Side-chain replacements in a minibinder against DedD

The target was cell division protein DedD from Bacteria candidate phyla, or possibly one domain of it: MSTQEKWLNQGSIKDHGHLKPNEISQDQYFMDICRVVGEKGSCNRGRSGCVIVKEGQVIATGFVDAPAGSENCDMIGHQMRTIIKDTGEATQHCMRNCCAELNAIANASRQGVSLEGATLYTKMTPCYVRHCVHLIVSSGIKRVVCEKRFHDAELSEEIFQKAGVEISYLEEGIQEY

The starting minibinder was: MSIEEFADKFEDILRRAGLSKKTAKQILKEAKEEVEDDHDDEDDDEAMLRLFQIVMPLVNRRLRRQ

A model of the two together, with the target as the first chain:
């Protein structure tokens, strides 16, 4: 008998009959899971996770990590690059590890799982520099929930808006790094 | 992170979703055993995803929408 069959069929479980009201939203629940997944992240600049949900189920996860066979930031340090934006601003990005969002989408692909209509949970606004926003849109994801807004989020937000992808933030602060 | 370490952290999340500590521990123990018995592939990411798939229907209707 599966775990689901045991627990869904037990009518006498006290917790099912006397459970406290829920204290968190669905979005906060999945964001909490996202944080735990991110603890596997292999970069001390930001251990980030990503959780993709469809119809109330987690259908894919990912975390910041280098591709299989490559050493990650924890093992050999960061590979920093300076990128000059259209505004002339210089920004620095570690190029060694792949974003949690991209790894989650790739993992869904490896499992043969469609992301059409799904909701993606992540720590901060998906970046445009590494094309996280572009792949999220192209994968058919329709909603993105972030814990905090990234300070350089405007281009990503424009791309989401044009594609009809909803983006929302659980906290009002701006994620810095 | 092993599936065991992950399950411990998942327990706290389940308690916030309204499960008692004892019930959350028992559900996760049984789900973890089911994952470990199904396949010996031991891909930690696949095991973690399977754990979510086993547990989520048990708590899903208790989560506050939005």
């Amino acid at each position: 008998m599966s775990t689901q069959e045991k627990w869904l069929n037990q009518g006498s479980i006290k917790d099912h009959g006397h459970l406290k009201p829920n204290e968190i939203s669905q979005d906060q629940y999945f964001m909490d899971i996202c944080r735990v997944v991110g603890e596997k992240g292999s970069c001390n600049r930001g251990r980030s996770g990503c959780v993709i949900v469809k119809e109330g189920q987690v259908i894919a996860t990912g975390f910041v990590d280098a591709p299989a066979g490559s050493e990650n930031c924890d093992m050999i340090g960061h590979q920093m690059r300076t990128i000059i934006k259209d505004t002339g601003e210089a920004t620095q990005h570690c190029m060694r590890n792949c974003c949690a969002e991209l790894n989650a989408i790739a993992n869904a692909s490896r499992q043969g799982v469609s992301l059409e209509g799904a909701t993606l949970y992540t720590k901060m606004t998906p970046c445009y520099v590494r094309h996280c926003v572009h792949l999220i849109v192209s994968s058919g994801i329709k909603r993105v929930v972030c814990e905090k807004r990234f300070h350089d989020a405007e281009l990503s937000e424009e791309i989401f808006q044009k594609a009809g992808v909803e983006i929302s933030y659980l906290e009002e602060g701006i994620q810095e790094y | 992170m092993s599936i065991e370490e992950f399950a411990d952290k998942f327990e706290d999340i389940l308690r916030r979703a309204g499960l008692s500590k004892k019930t959350a521990k028992q559900i996760l123990k049984e789900a973890k055993e089911e994952v470990e018995d199904d396949h010996d592939d031991e891909d930690d990411d696949e095991a973690m995803l399977r754990l979510f798939q086993i547990v989520m229907p048990l708590v899903n209707r208790r989560l506050r929408r939005q």

All structures and outcomes described here were predicted by a model, and none was measured in a binding experiment.

The first variant combined A31H, F52Y and Q66S in the binder and greatly underperformed the starting design, the initial reference, in silico. F52, in helix 3, had rested against target I33, V37, V58 and T61, while A31 in helix 2 and the terminal Q66 only grazed the target. The variant could not be placed reliably. A tyrosine hydroxyl may have suited that largely nonpolar patch poorly, but its effect was not isolated.

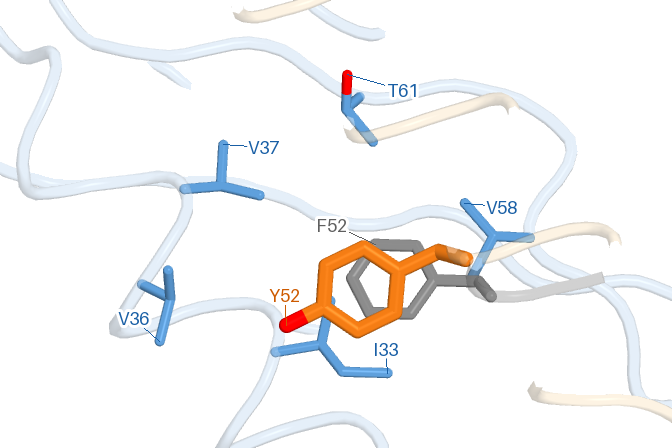
F52Y beside target I33, V37, V58 and T61, with the old side chain in gray, the new one in orange and target residues in blue. In every panel, a dashed line is a polar contact in that particular model; only those that persist from model to model count as bonds in the text.

Predicted affinity decreased sharply with T23N, F52Y and Q53R. Binder T23, in helix 2, had touched target W7 and hydrogen-bonded to D15, and binder Q53 had made a backbone hydrogen bond to target Q4. No dependable complex emerged. The recurrence of F52Y made it a suspect, though either companion could have contributed.

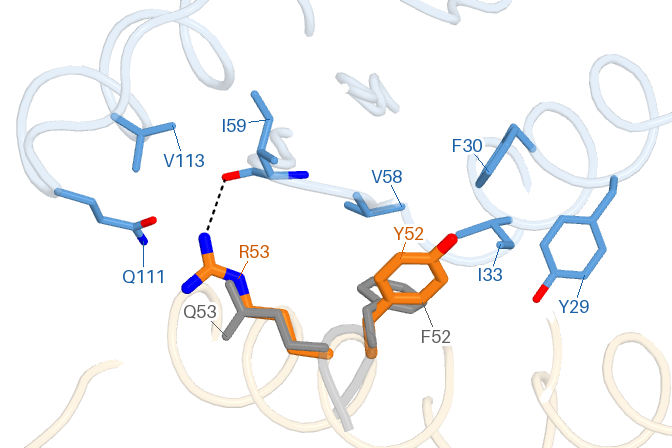
F52Y and Q53R near target Y29, F30, I33, V58 and I59.

M56P, in helix 3, outperformed the reference in silico. Methionine had lain against target Y29 and F30, whereas proline kept no consistent contact. The binder shifted: its F10 reached target Y29, its L49 reached target A60, and its Q53 hydrogen-bonded to the backbone of target V58, while its T23, Q26 and I27 left target W7. Proline tends to bend helices, so the benefit may have come from repositioning. This variant became the reference.

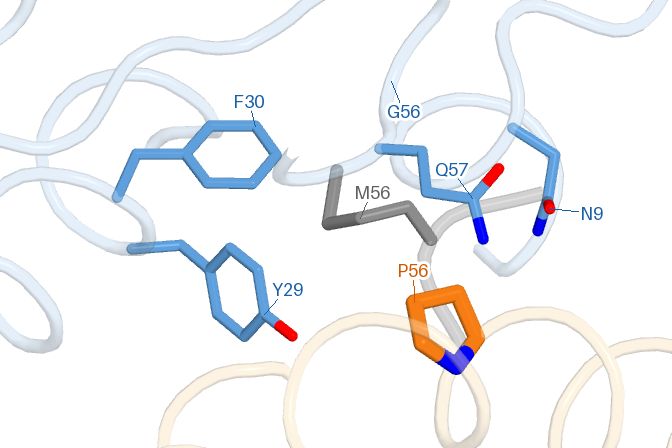
M56P with target Y29, F30, G56 and Q57.

With M48H, also in helix 3, predicted affinity decreased. Methionine had contacted target V37 and K40. Histidine stayed against K40 and added a hydrogen bond to it but lost V37, and binder M1 came away from target E39. In this setting, the polar contact apparently did not repay the loss of flexible, nonpolar packing.

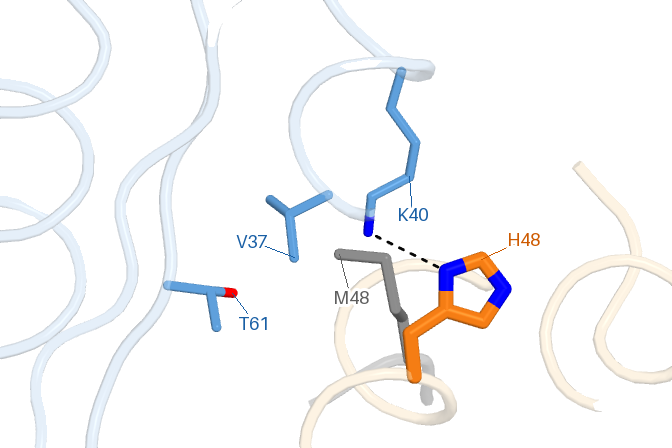
M48H alongside target V37, K40 and T61.

A variant carrying F6W, P57T and N60I underperformed by a wide margin in silico. Binder F6, in helix 1, had packed against target V36 and K40, while neither helix 3 residue had a persistent target contact. The model found no convincing arrangement for the variant. The larger tryptophan may have crowded its site, or removing P57 may have reshaped helix 3.

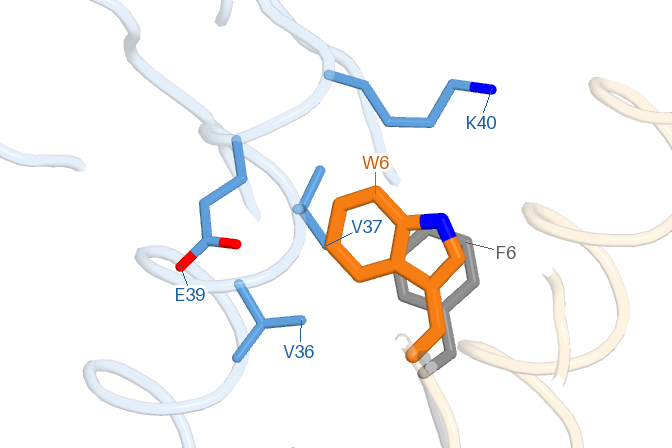
F6W next to target V36, V37, E39 and K40.

The single replacement L14K, in helix 1, caused a large decrease in predicted affinity. Leucine had only brushed target Y29, and the lysine variant had no reliable placement, so direct contacts explained little. One possibility is that L14 supported the binder's own core, where a charge would be costly.

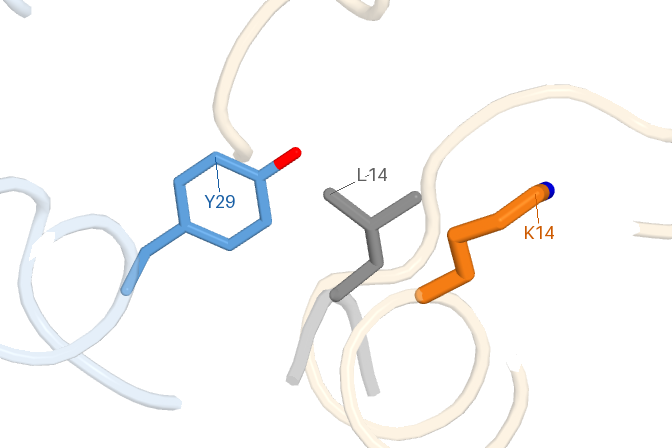
L14K shown with target Y29.

Together, G18H, D44N and R64L strongly underperformed in silico. Binder G18, in a loop, had lightly touched target N22, and binder D44, in helix 3, had skimmed target K40. R64 in the binder's tail had no lasting contact. The new complex was too uncertain to interpret, and those sparse contacts did not account for the loss.

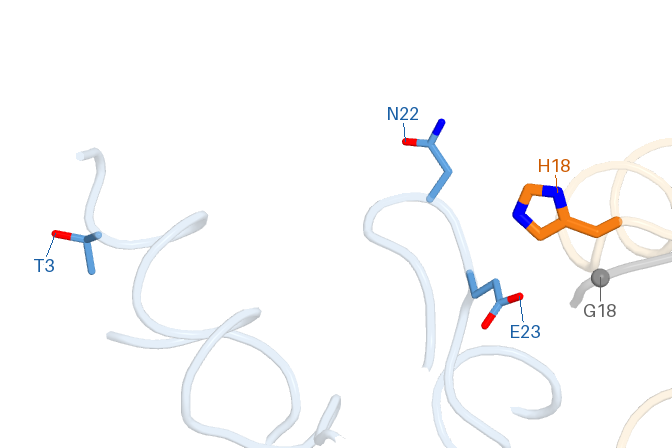
G18H near target T3, N22 and E23.

Predicted affinity decreased steeply with F6A alone. The replacement removed the helix 1 ring that had covered target V36 and K40, and the binder no longer settled into a credible position. Phenylalanine can pack against both a valine and the hydrocarbon stem of a lysine, and alanine was probably too short to do so.

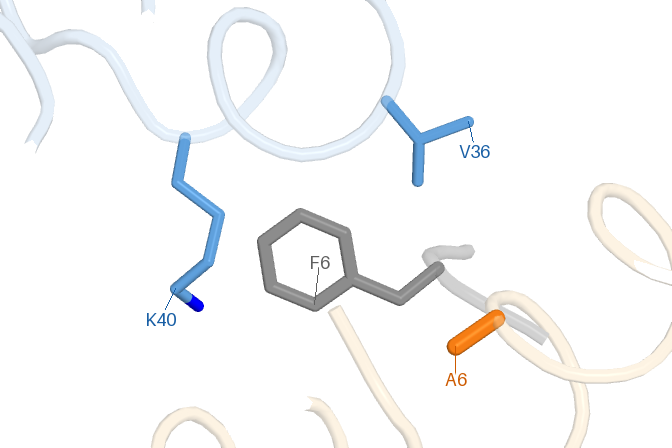
F6A opposite target V36 and K40.

R16I, near the end of helix 1, underperformed heavily in silico. Arginine had formed a salt bridge with target D32 and leaned on I24, while its backbone hydrogen-bonded to the backbone of target E23 and I24. No trustworthy pose remained. Isoleucine cannot pair with an aspartate, and its branching close to the main chain may also have disturbed the backbone bonds.

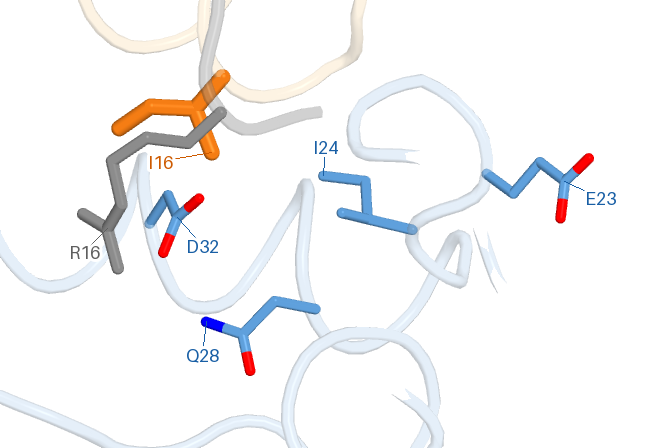
R16I with target E23, I24, Q28 and D32.

Combining F10M, N60H and Q66Y greatly decreased predicted affinity. Of these binder positions, only F10 in helix 1 had a steady contact, lying against target Y29 and I33. Losing a flat ring on that hydrophobic surface was a plausible cause, but the variant's position was unresolved and the replacements were not tested separately.

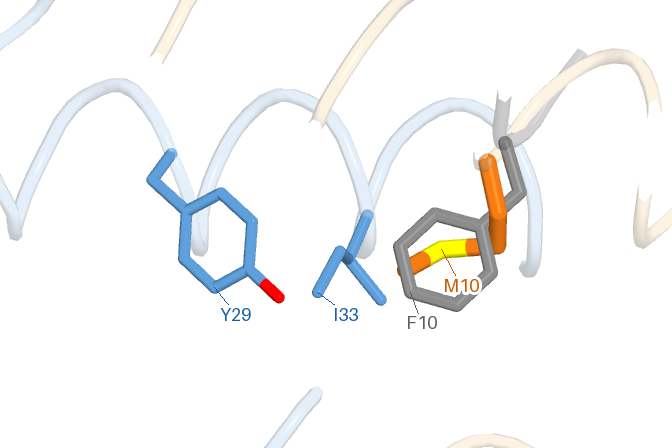
F10M beside target Y29 and I33.

The variant with L14P, A17G and P57Q underperformed severely in silico. Binder A17 had nestled against target W7 and Y29, whereas binder L14 had been marginal at the interface and P57 had no regular partner. The model could not position the variant with confidence. Proline and glycine both disfavor helices, so together they may have unravelled the end of helix 1.

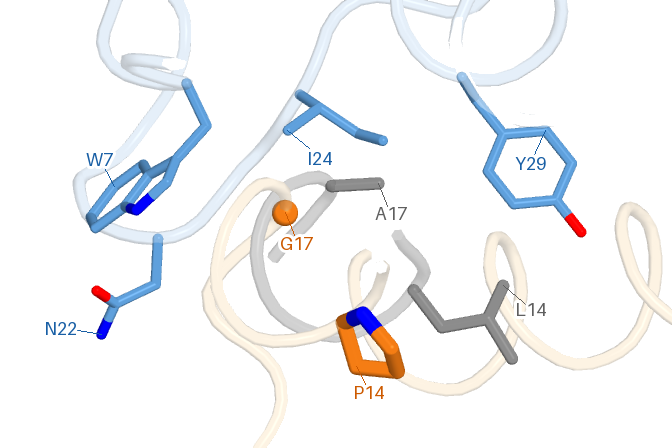
A17G and L14P near target W7, N22, I24 and Y29.

G18T, in the loop after helix 1, brought a large decrease in predicted affinity. Glycine's faint contact with target N22 disappeared and the binder moved, bringing its L19 onto target N22 and taking its D45 off target F63. Glycine allows backbone angles that are difficult for other residues, and the turn may have depended on them. That would also fit the earlier variant containing G18H.

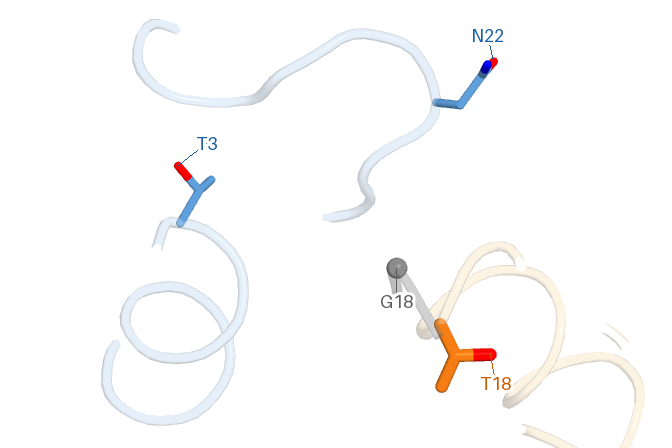
G18T with target T3 and N22.

F52L, in helix 3, brought a large increase in predicted affinity. Leucine kept the contacts with target I33 and V58 and gave up V37. Elsewhere, binder M1, A17 and P56 gained contacts with target V36, I24 and Q4, respectively, while binder F10 and L49 lost target I33 and A60. A smaller nonpolar side chain may have let the helices seat more comfortably, consistent with the losses in variants bearing the bulkier tyrosine. The reference now carried F52L and M56P.

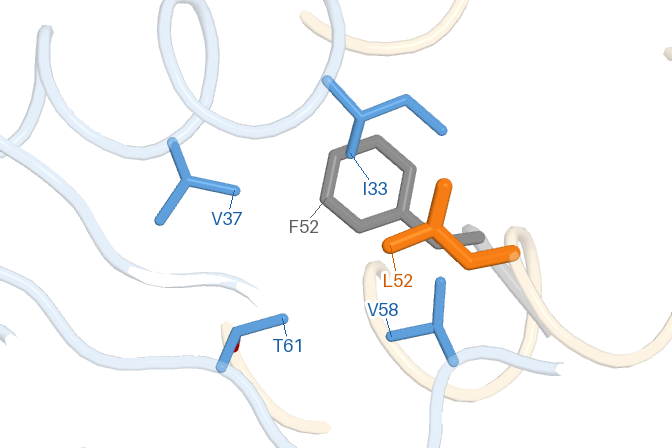
F52L among target I33, V37, V58 and T61.

K29R, M48H and P56N together outperformed that reference in silico. Proline had touched target Q4, whereas asparagine lay against target Y29 and hydrogen-bonded to it, a natural pairing for an amide and a tyrosine. Binder H48 added a hydrogen bond to target K40, and position 29 in helix 2 had no stable target contact before or after.

The binder also shifted. Its F10 regained target I33 and its T23 and Q26 returned to target W7, while its A17 and V59 left W7 and its M1 left target V36. Since M48H alone had underperformed in an earlier reference, P56N was a tempting explanation, but no variant isolated it. All three replacements were carried forward.

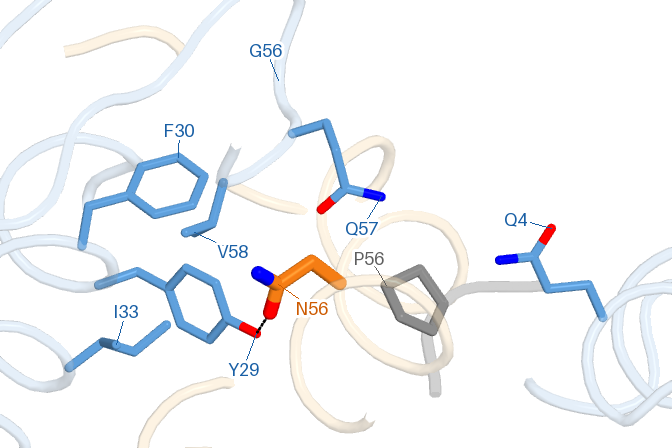
P56N surrounded by target Q4, Y29, F30, G56 and Q57.

Predicted affinity decreased greatly with T23H, Q53S and N56I. Each replaced a hydrogen-bonding residue: binder T23 had bonded to target D15, binder Q53 to the backbone of target V58, and binder N56 to target Y29. No reliable complex was obtained. Histidine is bulkier than threonine, serine has less reach than glutamine, and isoleucine has no polar side-chain group, so any of them could have broken a useful bond.

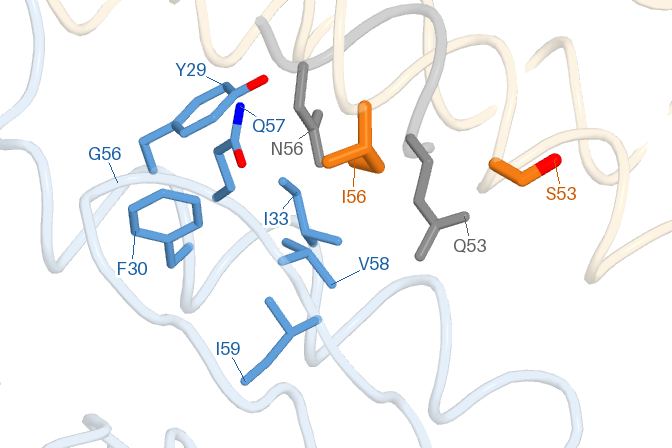
N56I and Q53S near target Y29, F30, Q57 and V58.

The combination of L19Y, L58W and R62F underperformed in silico. Binder Y19, in the loop, kept leucine's contact with target L19. In helix 3, W58 retained target Q4, W7 and L8 and added I13, while binder F62 retained target L19 and added H16. Other contacts formed too, but binder A17 lost target Y29, and binder T23 and Q26 lost target W7. The larger aromatic groups may have won their extra contacts at the expense of more useful ones.

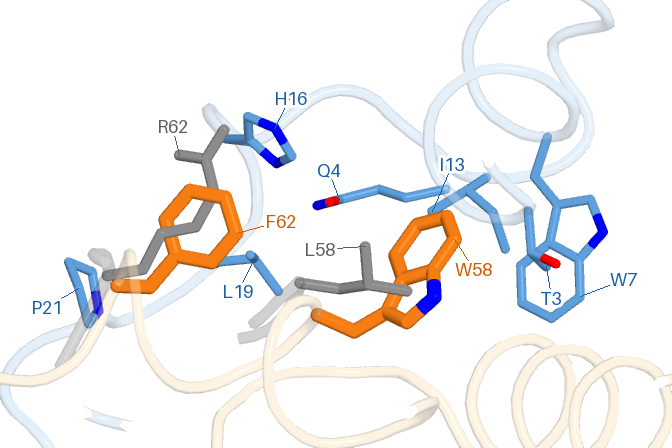
L58W and R62F with target Q4, W7, I13, H16 and L19.

R65Q left predicted affinity essentially unchanged. Neither arginine nor glutamine engaged the target consistently from this position in the binder's tail, which probably explained the tolerance. Binder S20 gained a backbone hydrogen bond to target D15 without evident benefit, and the replacement was not kept.

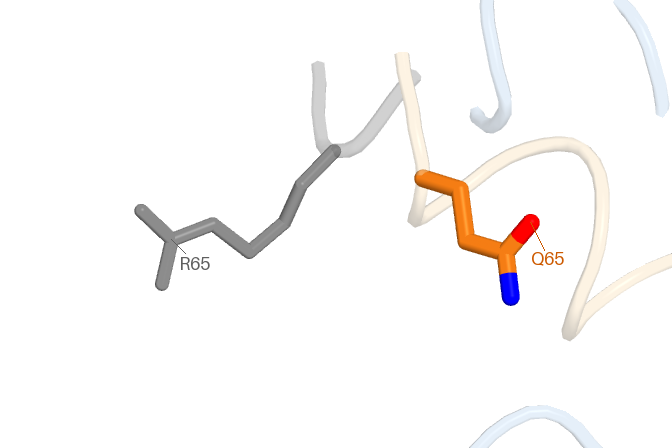
R65Q, with the old binder overlaid on the new pose and no target residue near enough to draw.

With E30Q, L52Y and Q53M, the binder greatly underperformed in silico. E30, in helix 2, had made a salt bridge with target K6 and hydrogen bonds to T3 and W7, and the neutral glutamine maintained none of them. Binder M53 only skimmed target Q57 and V58, without glutamine's hydrogen bonds. Binder Y52 reached target V37 as well as I33, but binder A17 and N56 lost their packing against target Y29. Both the missing polar contacts and the extra bulk at position 52 could have contributed.

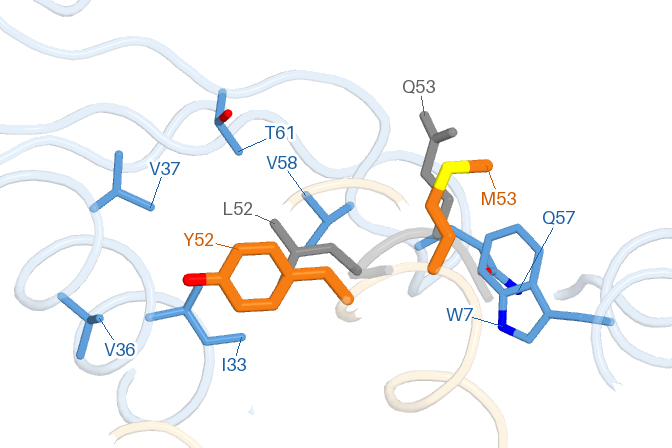
Q53M and L52Y beside target I33, V37, Q57 and V58.

The best design overall carried K29R, M48H, F52L and M56N relative to the start, which it far outperformed in silico, and its interface was modelled with confidence. Its sequence was: MSIEEFADKFEDILRRAGLSKKTAKQILREAKEEVEDDHDDEDDDEAHLRLLQIVNPLVNRRLRRQ

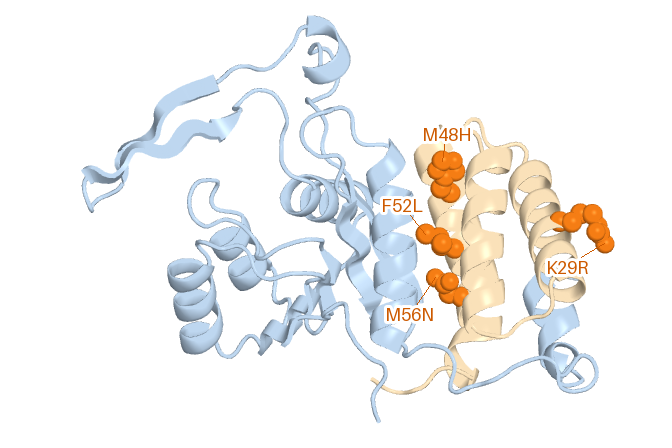
The whole final complex, with the target in pale blue, the binder in pale orange and the side chains that differ from the start as orange spheres.

The predictions favored a binder that covered target Y29, I33 and V36 with well-sized nonpolar side chains, supplied here by binder F6, F10, I13, A17 and L52. Single replacements gave the clearest evidence: phenylalanine was strongly preferred to alanine at position 6, and leucine to phenylalanine at position 52. A second patch, around target W7, was covered by binder T23, Q26, I27, E30 and L58, although one improved variant gave up part of that packing.

Around these patches, the predictions favored matched charges and hydrogen bonds. The best supported was arginine at binder position 16, facing target D32. Glutamate at 30 for target K6 and W7, threonine at 23 for target D15, glutamine at 53 for the backbone of target V58 and asparagine at 56 for target Y29 also appeared useful, but that evidence came from combined replacements.

The predictions argued against lysine at binder position 14 and against giving up glycine at 18, even though both positions had little contact with the target. Every variant with tyrosine at 52 fared much worse, always in the company of other replacements, and adding aromatic bulk at 19, 58 and 62 together was also disfavored. Predicted affinity for this target seemed to depend on side chains that fit their sites and preserved the binder's shape.